A site made mostly of beta strands poses an awkward chemical problem: a binder has to cover exposed hydrophobic side chains while also accommodating the charged groups among them. The chaperone NapD from Pseudomonadota presented such a surface, with leucine, valine and aromatic rings alongside several acids and an arginine.

The target sequence was: MNLCSMVLNARPAQAAAVRTRLEAIEGVEVHAVSDTGRLVLTLEHPDRTYYAETMMQMHNVAGVLSAALIYEFHDEQEVTQKEVSQ

The binder, a nanobody, started as: QVQLVESGGGSVQAGGSLRLSCAASGQILRIIIAGWFRQAPGKEREGVAALLVSGGSTYYADSVKGRFTVSLDNAKNTVYLQMNSLKPEDTALYYCAAIILYRGGSPGEEAFNYWGQGTQVTVSA

Structure prediction before any mutation:
Amino acid sequence: MNLCSMVLNARPAQAAAVRTRLEAIEGVEVHAVSDTGRLVLTLEHPDRTYYAETMMQMHNVAGVLSAALIYEFHDEQEVTQKEVSQ
Amino acid sequence: QVQLVESGGGSVQAGGSLRLSCAASGQILRIIIAGWFRQAPGKEREGVAALLVSGGSTYYADSVKGRFTVSLDNAKNTVYLQMNSLKPEDTALYYCAAIILYRGGSPGEEAFNYWGQGTQVTVSA
């Protein structure tokens, strides 16, 4: 399981729309939206590839002006596997 | 405007228990994530346990799962780490870290990542 928290900025007039777009992303919860357009979110997901790609793409969500990672935790409870040469 | 202060560290024999506390004080609206990290000499800092307060989800490093329990007392803004069945490899400096919504004077809520100064845990064979 992978967990982070991020702070995103949007224009205040766009913040509600940005929140809606963010909350449509699997594993994302928005915890606060300030009057200055600052959004605080968490991303939680078991798939490390999805988690990493989603975190890196936060800047590309329409209306997002900036994104900063402020917390990260990885819970490595996955079953141990022997992998082929893939 | 927010401080985290750890306590409860110390020395214990293998198999023993310790309870770490992390008291958050200051202008706190609410805690979003609270957790514990540790760093042993010559190693990188690693996550030990975390709590996502909304929904109550808990997260543990494999090395401590089943032995350690993270919890939060919201009334006291205090995060705990109950450490049971301690092993010498648990010896480290333990840090409390939390994402806290700060009650500022301006409109809206701001969140920051706060860290404590650390408390030493030493487990002897």

Numbering runs sequentially along each chain and follows no antibody scheme. All structures and effects on binding were computed, and none was tested in an experiment. A script chose the edits, and each variant was compared with the baseline, the best design up to that point.

Valine in place of Ile99, in the binder's CDR3 loop, ranked better. Isoleucine had rested against the target's Ser5, Ile70 and Tyr71. Valine, one carbon smaller, kept Ser5 and Tyr71, while binder Pro107 lost touch with target Asp35. The shorter branch may have fitted more comfortably, though lost contacts alone did not explain a gain. Val99 was carried forward.

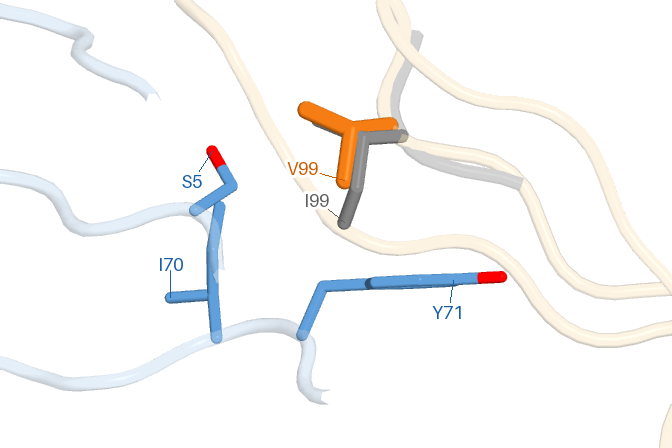
Valine (orange) in place of Ile99 (gray), with target Ser5, Ile70 and Tyr71 in blue. Each close-up shows one of several predicted models, with close polar atoms joined by dashes; the text counts only contacts that most of the models share.

Phenylalanine in place of Ile32, in CDR1, ranked far worse. The isoleucine had leaned on target His31, but with the ring installed, the nanobody could not be placed reliably on NapD. A large, rigid side chain probably needed more room than this position offered.

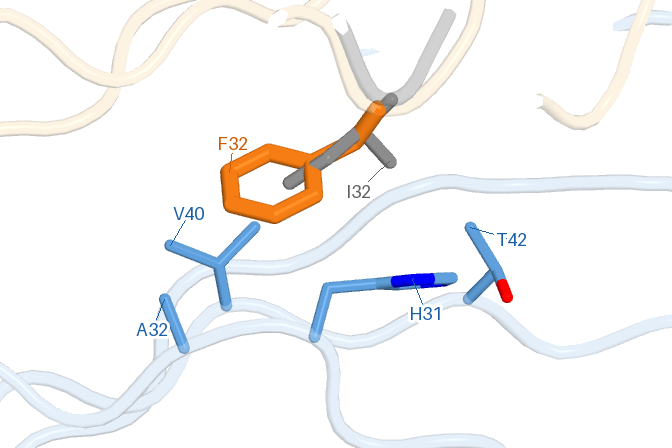
Phenylalanine in place of Ile32, with target His31, Ala32, Val40 and Thr42.

Serine in place of Ala34 (CDR1), together with leucine in place of Asn113 (CDR3), ranked about the same and was not kept. Neither residue at 34 engaged the target steadily. At 113, a hydrogen bond to the backbone of target Ile70 gave way to packing against Tyr71, possibly an even trade, although the paired edit blurred that reading.

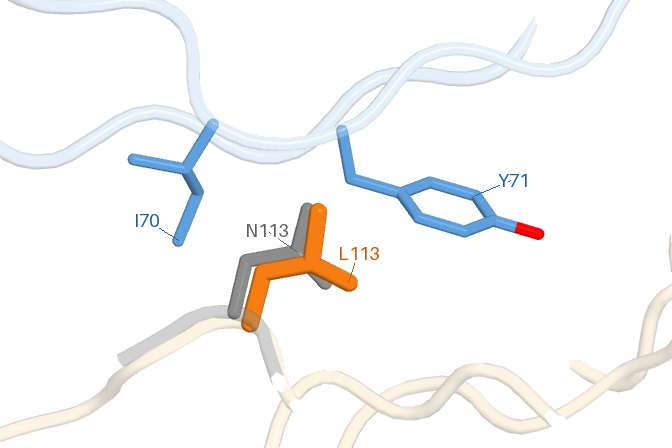
Leucine in place of Asn113, with target Ile70 and Tyr71.

With phenylalanine in place of Ala34, the design ranked far worse. Like alanine, the ring found no lasting partner on NapD, and binder Tyr59 lost its contact with target Asp75. The damage was presumably indirect, with the added bulk disturbing the nanobody's own packing.

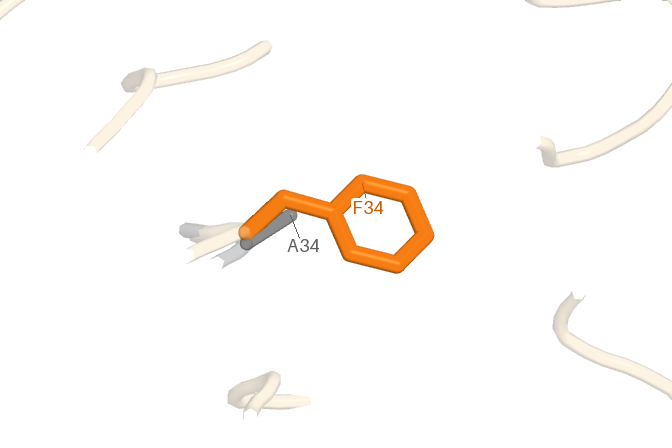
Phenylalanine in place of Ala34, with no target residue near enough to draw.

A variant with glycine in place of Ile33 (CDR1) and isoleucine in place of Val99 ranked far worse. Ile33 had covered target Leu3, Thr42 and Tyr71, and Val99 had met Ser5 and Tyr71, but the variant gave no trustworthy complex. Since the starting design had accommodated Ile99, removing the side chain at 33 was the likelier cause, though it was not tested alone.

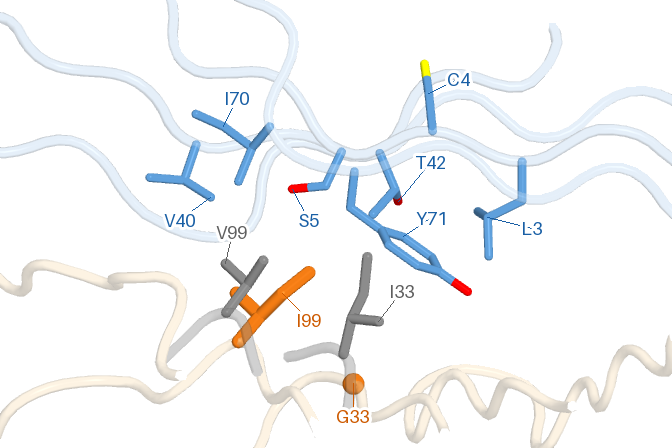
Glycine in place of Ile33 and isoleucine in place of Val99, with target Leu3, Ser5, Thr42 and Tyr71.

Glycine in place of Asn113 ranked far worse. The hydrogen bond to the backbone of target Ile70 disappeared, and glycine only grazed Ile70 and Ser85. Unlike leucine, it had no side chain to offer in exchange, and it may also have loosened the loop.

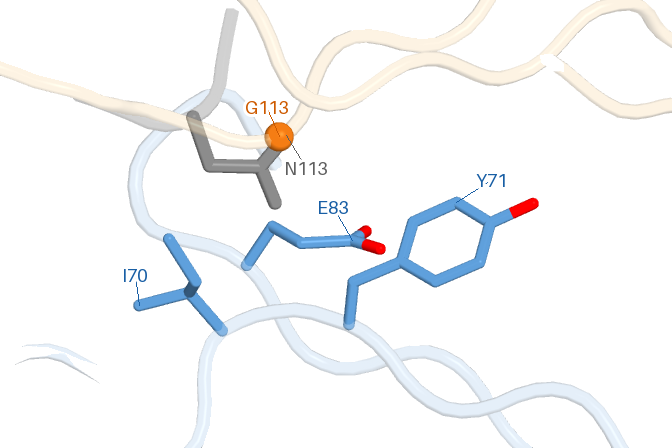
Glycine in place of Asn113, with target Ile70, Tyr71 and Glu83.

Methionine in place of Tyr59 (CDR2), combined with serine in place of Val99, ranked far worse. Tyr59 had spanned target Met1, Leu3, Glu44, Phe73 and Asp75 and hydrogen bonded to Glu44. The edits removed both that ring and Val99's nonpolar surface beside target Tyr71, and the binding orientation became uncertain. Either loss could have been responsible.

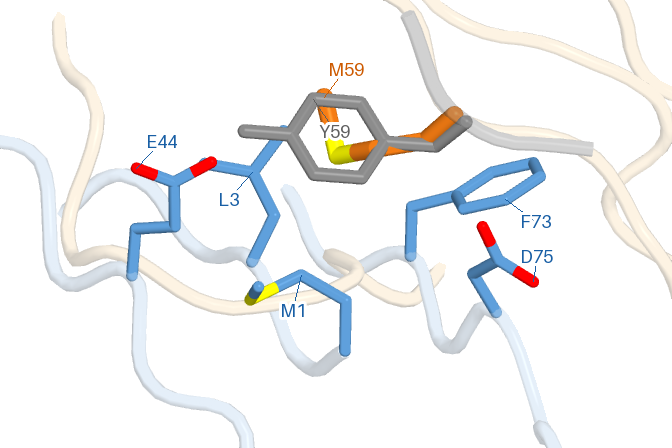
Methionine in place of Tyr59, laid onto the earlier design's pose, with target Met1, Leu3, Glu44, Phe73 and Asp75.

With histidine in place of Tyr59, the nanobody ranked better. The smaller ring gave up target Asp75 but still lay against Met1, Leu3, Glu44 and Phe73 and kept the hydrogen bond to Glu44. Elsewhere, binder Leu52 reached target Glu44, binder Asp62 formed a backbone-to-backbone hydrogen bond with target Asp75, and binder Asn113 settled against target Tyr71. A compact polar ring may have let the surfaces close together. His59 joined the baseline.

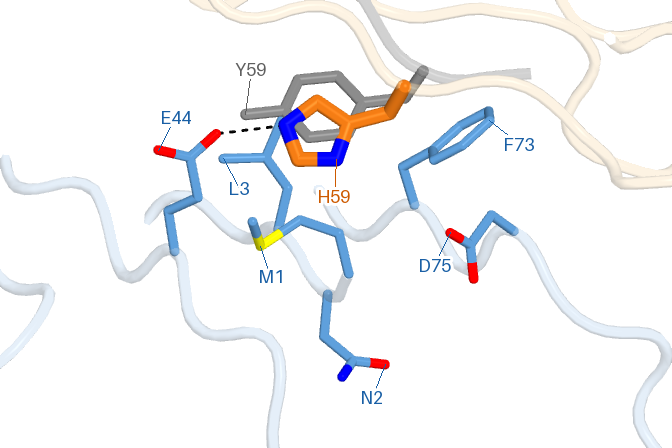
Histidine in place of Tyr59, with target Met1, Leu3, Glu44, Phe73 and Asp75.

Glycine in place of Ser54, in CDR2, ranked worse. Serine had hydrogen bonded to target Glu29, whereas glycine made no consistent contact, and binder His59 also drew away from target Leu3. The small hydroxyl seemed to be a useful partner for the acid.

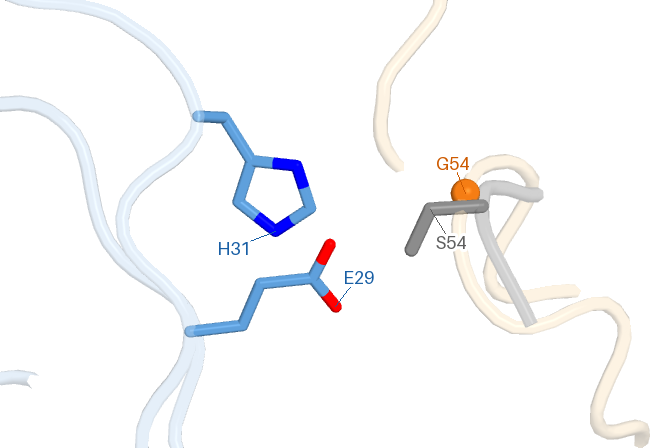
Glycine in place of Ser54, with target Glu29 and His31.

The variant with leucine in place of Ile33 ranked far worse. Leucine retained target Leu3 and Tyr71 but missed Thr42. Binder Gly35 and Ala97 gained backbone hydrogen bonds to target Tyr71, and binder Val99 traded target Ser5 for Ile70, while binder Asp62 and Asn113 lost their links to target Asp75 and Tyr71, respectively. Leucine and isoleucine are the same size, so the position of the branch probably mattered.

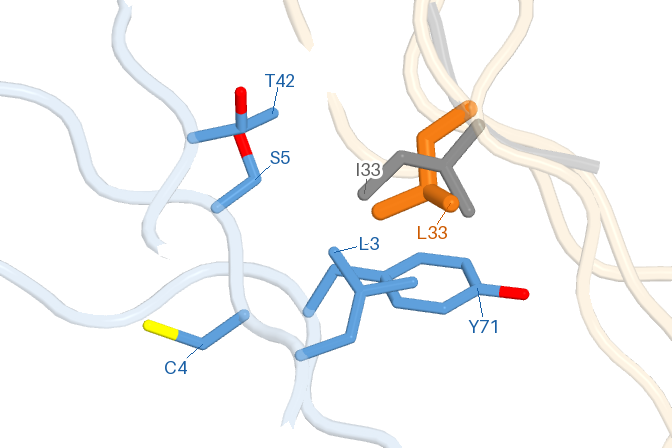
Leucine in place of Ile33, with target Leu3, Ser5, Thr42 and Tyr71.

Arginine in place of Gly108, in CDR3, left the ranking essentially unchanged and was set aside. Glycine had only brushed target Asp35. Arginine can pair with an aspartate, but here it found no steady partner, which likely explained the indifference.

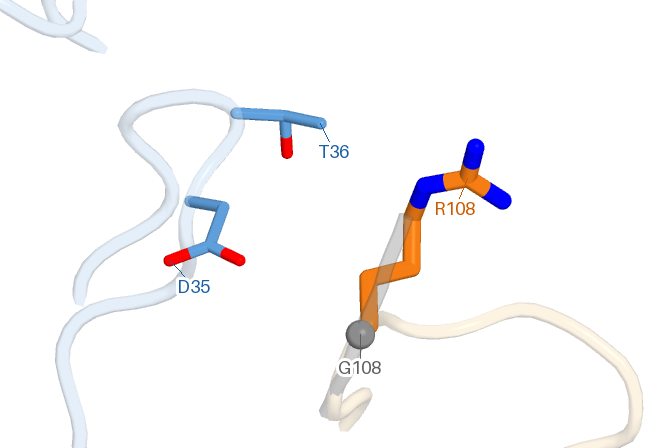
Arginine in place of Gly108, with target Asp35 and Thr36.

Threonine in place of Ile33 ranked far worse. Where isoleucine had sat against target Leu3, Thr42 and Tyr71, the variant yielded no dependable arrangement of the two proteins. Threonine branches at the same carbon but is shorter and polar, suggesting that this patch needed hydrophobic bulk as well as shape.

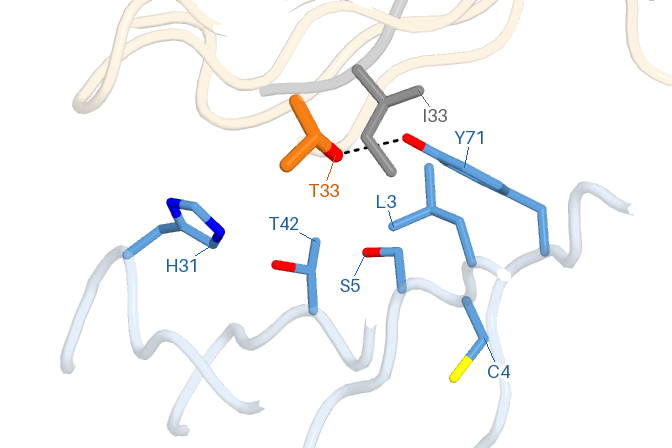
Threonine in place of Ile33, with target Leu3, Ser5, His31, Thr42 and Tyr71.

With glutamate in place of Asn113, the design ranked worse. Glutamate lay against target Ile70 and Tyr71 but lacked asparagine's hydrogen bond to the Ile70 backbone, and the bond from binder Asp62 to target Asp75 also went. A carboxylate cannot donate a hydrogen bond as an amide can, and its charge probably suited these neighbors less well than leucine had.

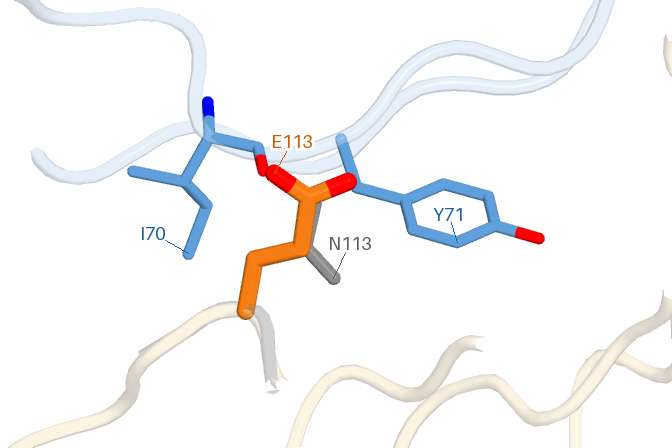
Glutamate in place of Asn113, with target Ile70 and Tyr71.

Two CDR3 edits, tyrosine in place of Leu101 and tyrosine in place of Phe112, together ranked better. Tyr101 kept leucine's contact with target Ala32 and extended to Val40, which binder Ile32 now touched too. Position 112 only skimmed target Ile70 with either ring. The gain came even though binder Glu110 lost its salt bridge to target Arg38 and binder Glu109 approached the similarly charged target Asp35. Fuller coverage of Val40 was a plausible reason, but neither edit was isolated. Both were carried forward.

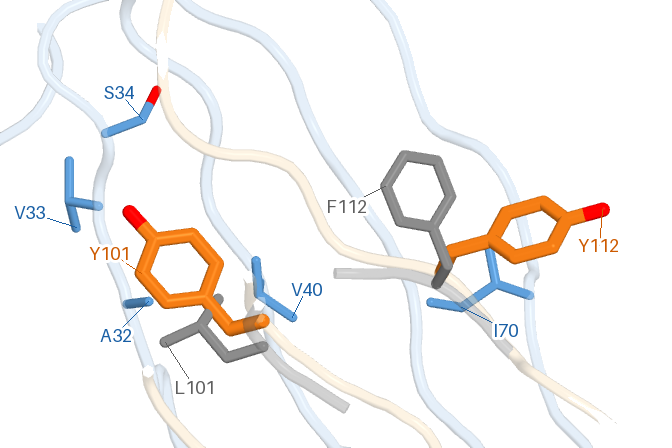
Tyrosines in place of Leu101 and Phe112, with target Ala32, Val33, Ser34, Val40 and Ile70.

Glutamine in place of Glu110 ranked about level with the baseline and was not adopted. Both side chains scarcely reached target Arg38, so there was probably little charge pairing left to lose. Binder Phe37 gained contact with target Phe73, and binder Pro107 a backbone hydrogen bond to Arg38, without evident benefit.

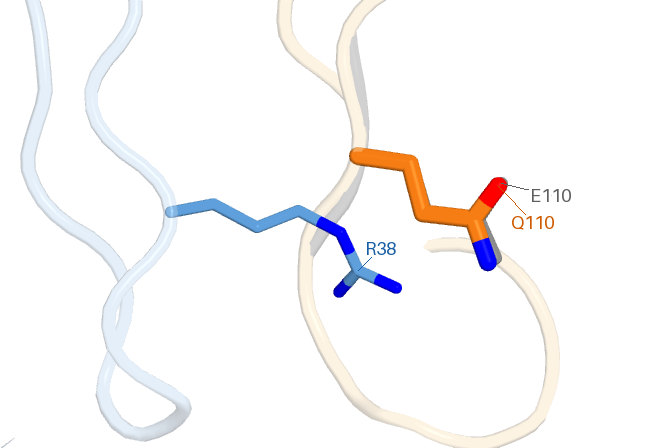
Glutamine in place of Glu110, with target Arg38.

Isoleucine in place of Tyr101 ranked worse. It still met target Ala32 but fell short of Val40, and ending the close approach of binder Glu109 to target Asp35 did not compensate. With Tyr112 unchanged, this supported the idea that the ring's reach at 101 was valuable.

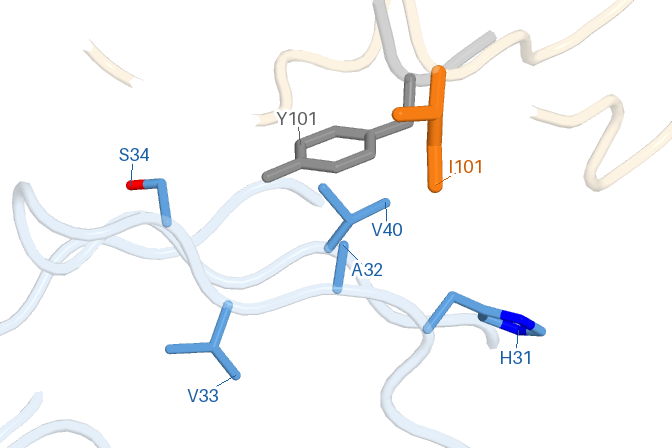
Isoleucine in place of Tyr101, with target His31, Ala32, Val33, Ser34 and Val40.

A variant with histidine in place of Leu52, in CDR2, ranked far worse. Either residue touched target Thr42, so the local contact did not explain the drop. Farther away, binder Ile32 and Tyr101 both lost target Val40, while binder Asn113 gained packing against target Ile70 and binder Glu109 left target Asp35. The polar ring may have nudged the loops out of position.

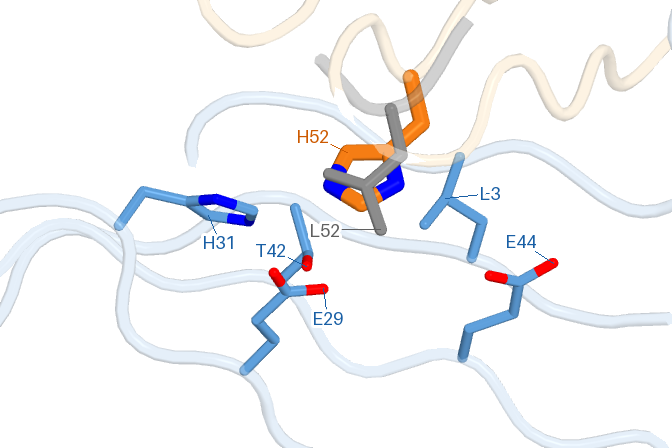
Histidine in place of Leu52, with target Leu3, Glu29, His31, Thr42 and Glu44.

Tryptophan in place of Glu109, paired with glutamine in place of Asn113, ranked far worse. Instead of an acid near target Asp35, the indole spread over Ala32, Val33, Ser34 and Val40, and the residue made a backbone hydrogen bond to Arg38. Gln113 touched target Ile70 and Tyr71 but lost the backbone hydrogen bond. The nanobody also shifted, separating its Arg30, His59 and Tyr101 from target His31, Leu3 and Val40, respectively. The new contacts apparently came at the cost of better ones, though either edit could have been at fault.

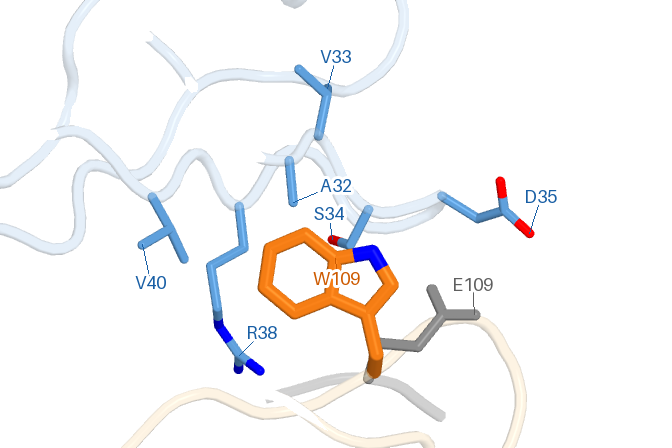
Tryptophan in place of Glu109, with target Ala32, Val33, Ser34, Asp35, Arg38 and Val40.

The best design overall carried His59, Val99, Tyr101 and Tyr112. It ranked far better than the starting nanobody, and its interface was predicted with confidence.

Its sequence was: QVQLVESGGGSVQAGGSLRLSCAASGQILRIIIAGWFRQAPGKEREGVAALLVSGGSTHYADSVKGRFTVSLDNAKNTVYLQMNSLKPEDTALYYCAAVIYYRGGSPGEEAYNYWGQGTQVTVSA

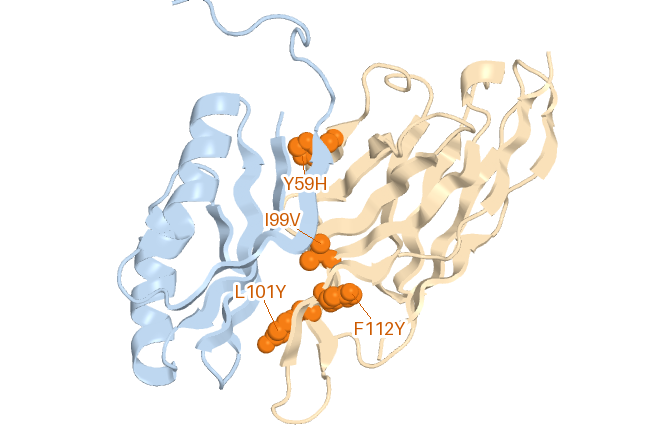
The final complex, with NapD in pale blue, the nanobody in pale orange and the changed side chains as orange spheres.

The predictions favored closely fitted hydrophobic side chains over NapD's strands. Binder position 33 wanted isoleucine against target Leu3, Thr42 and Tyr71, and even leucine was a poor substitute. Valine suited 99 beside target Ser5 and Tyr71, leucine suited 52 against target Thr42, and binder Ile32, Tyr101 and Ala111 together covered target Val40.

Around that core, the models favored compact hydrogen-bonding groups: histidine at 59 for target Glu44, serine at 54 for target Glu29, and asparagine at 113 for the backbone of target Ile70, although leucine there was tolerated in a paired edit. Changes of charge at binder positions 108 and 110 mattered little. The predictions argued against rings at 32, 34 and 52, glycine at 54 or 113, an acid at 113, and extra contacts gained by moving the nanobody off those it already had.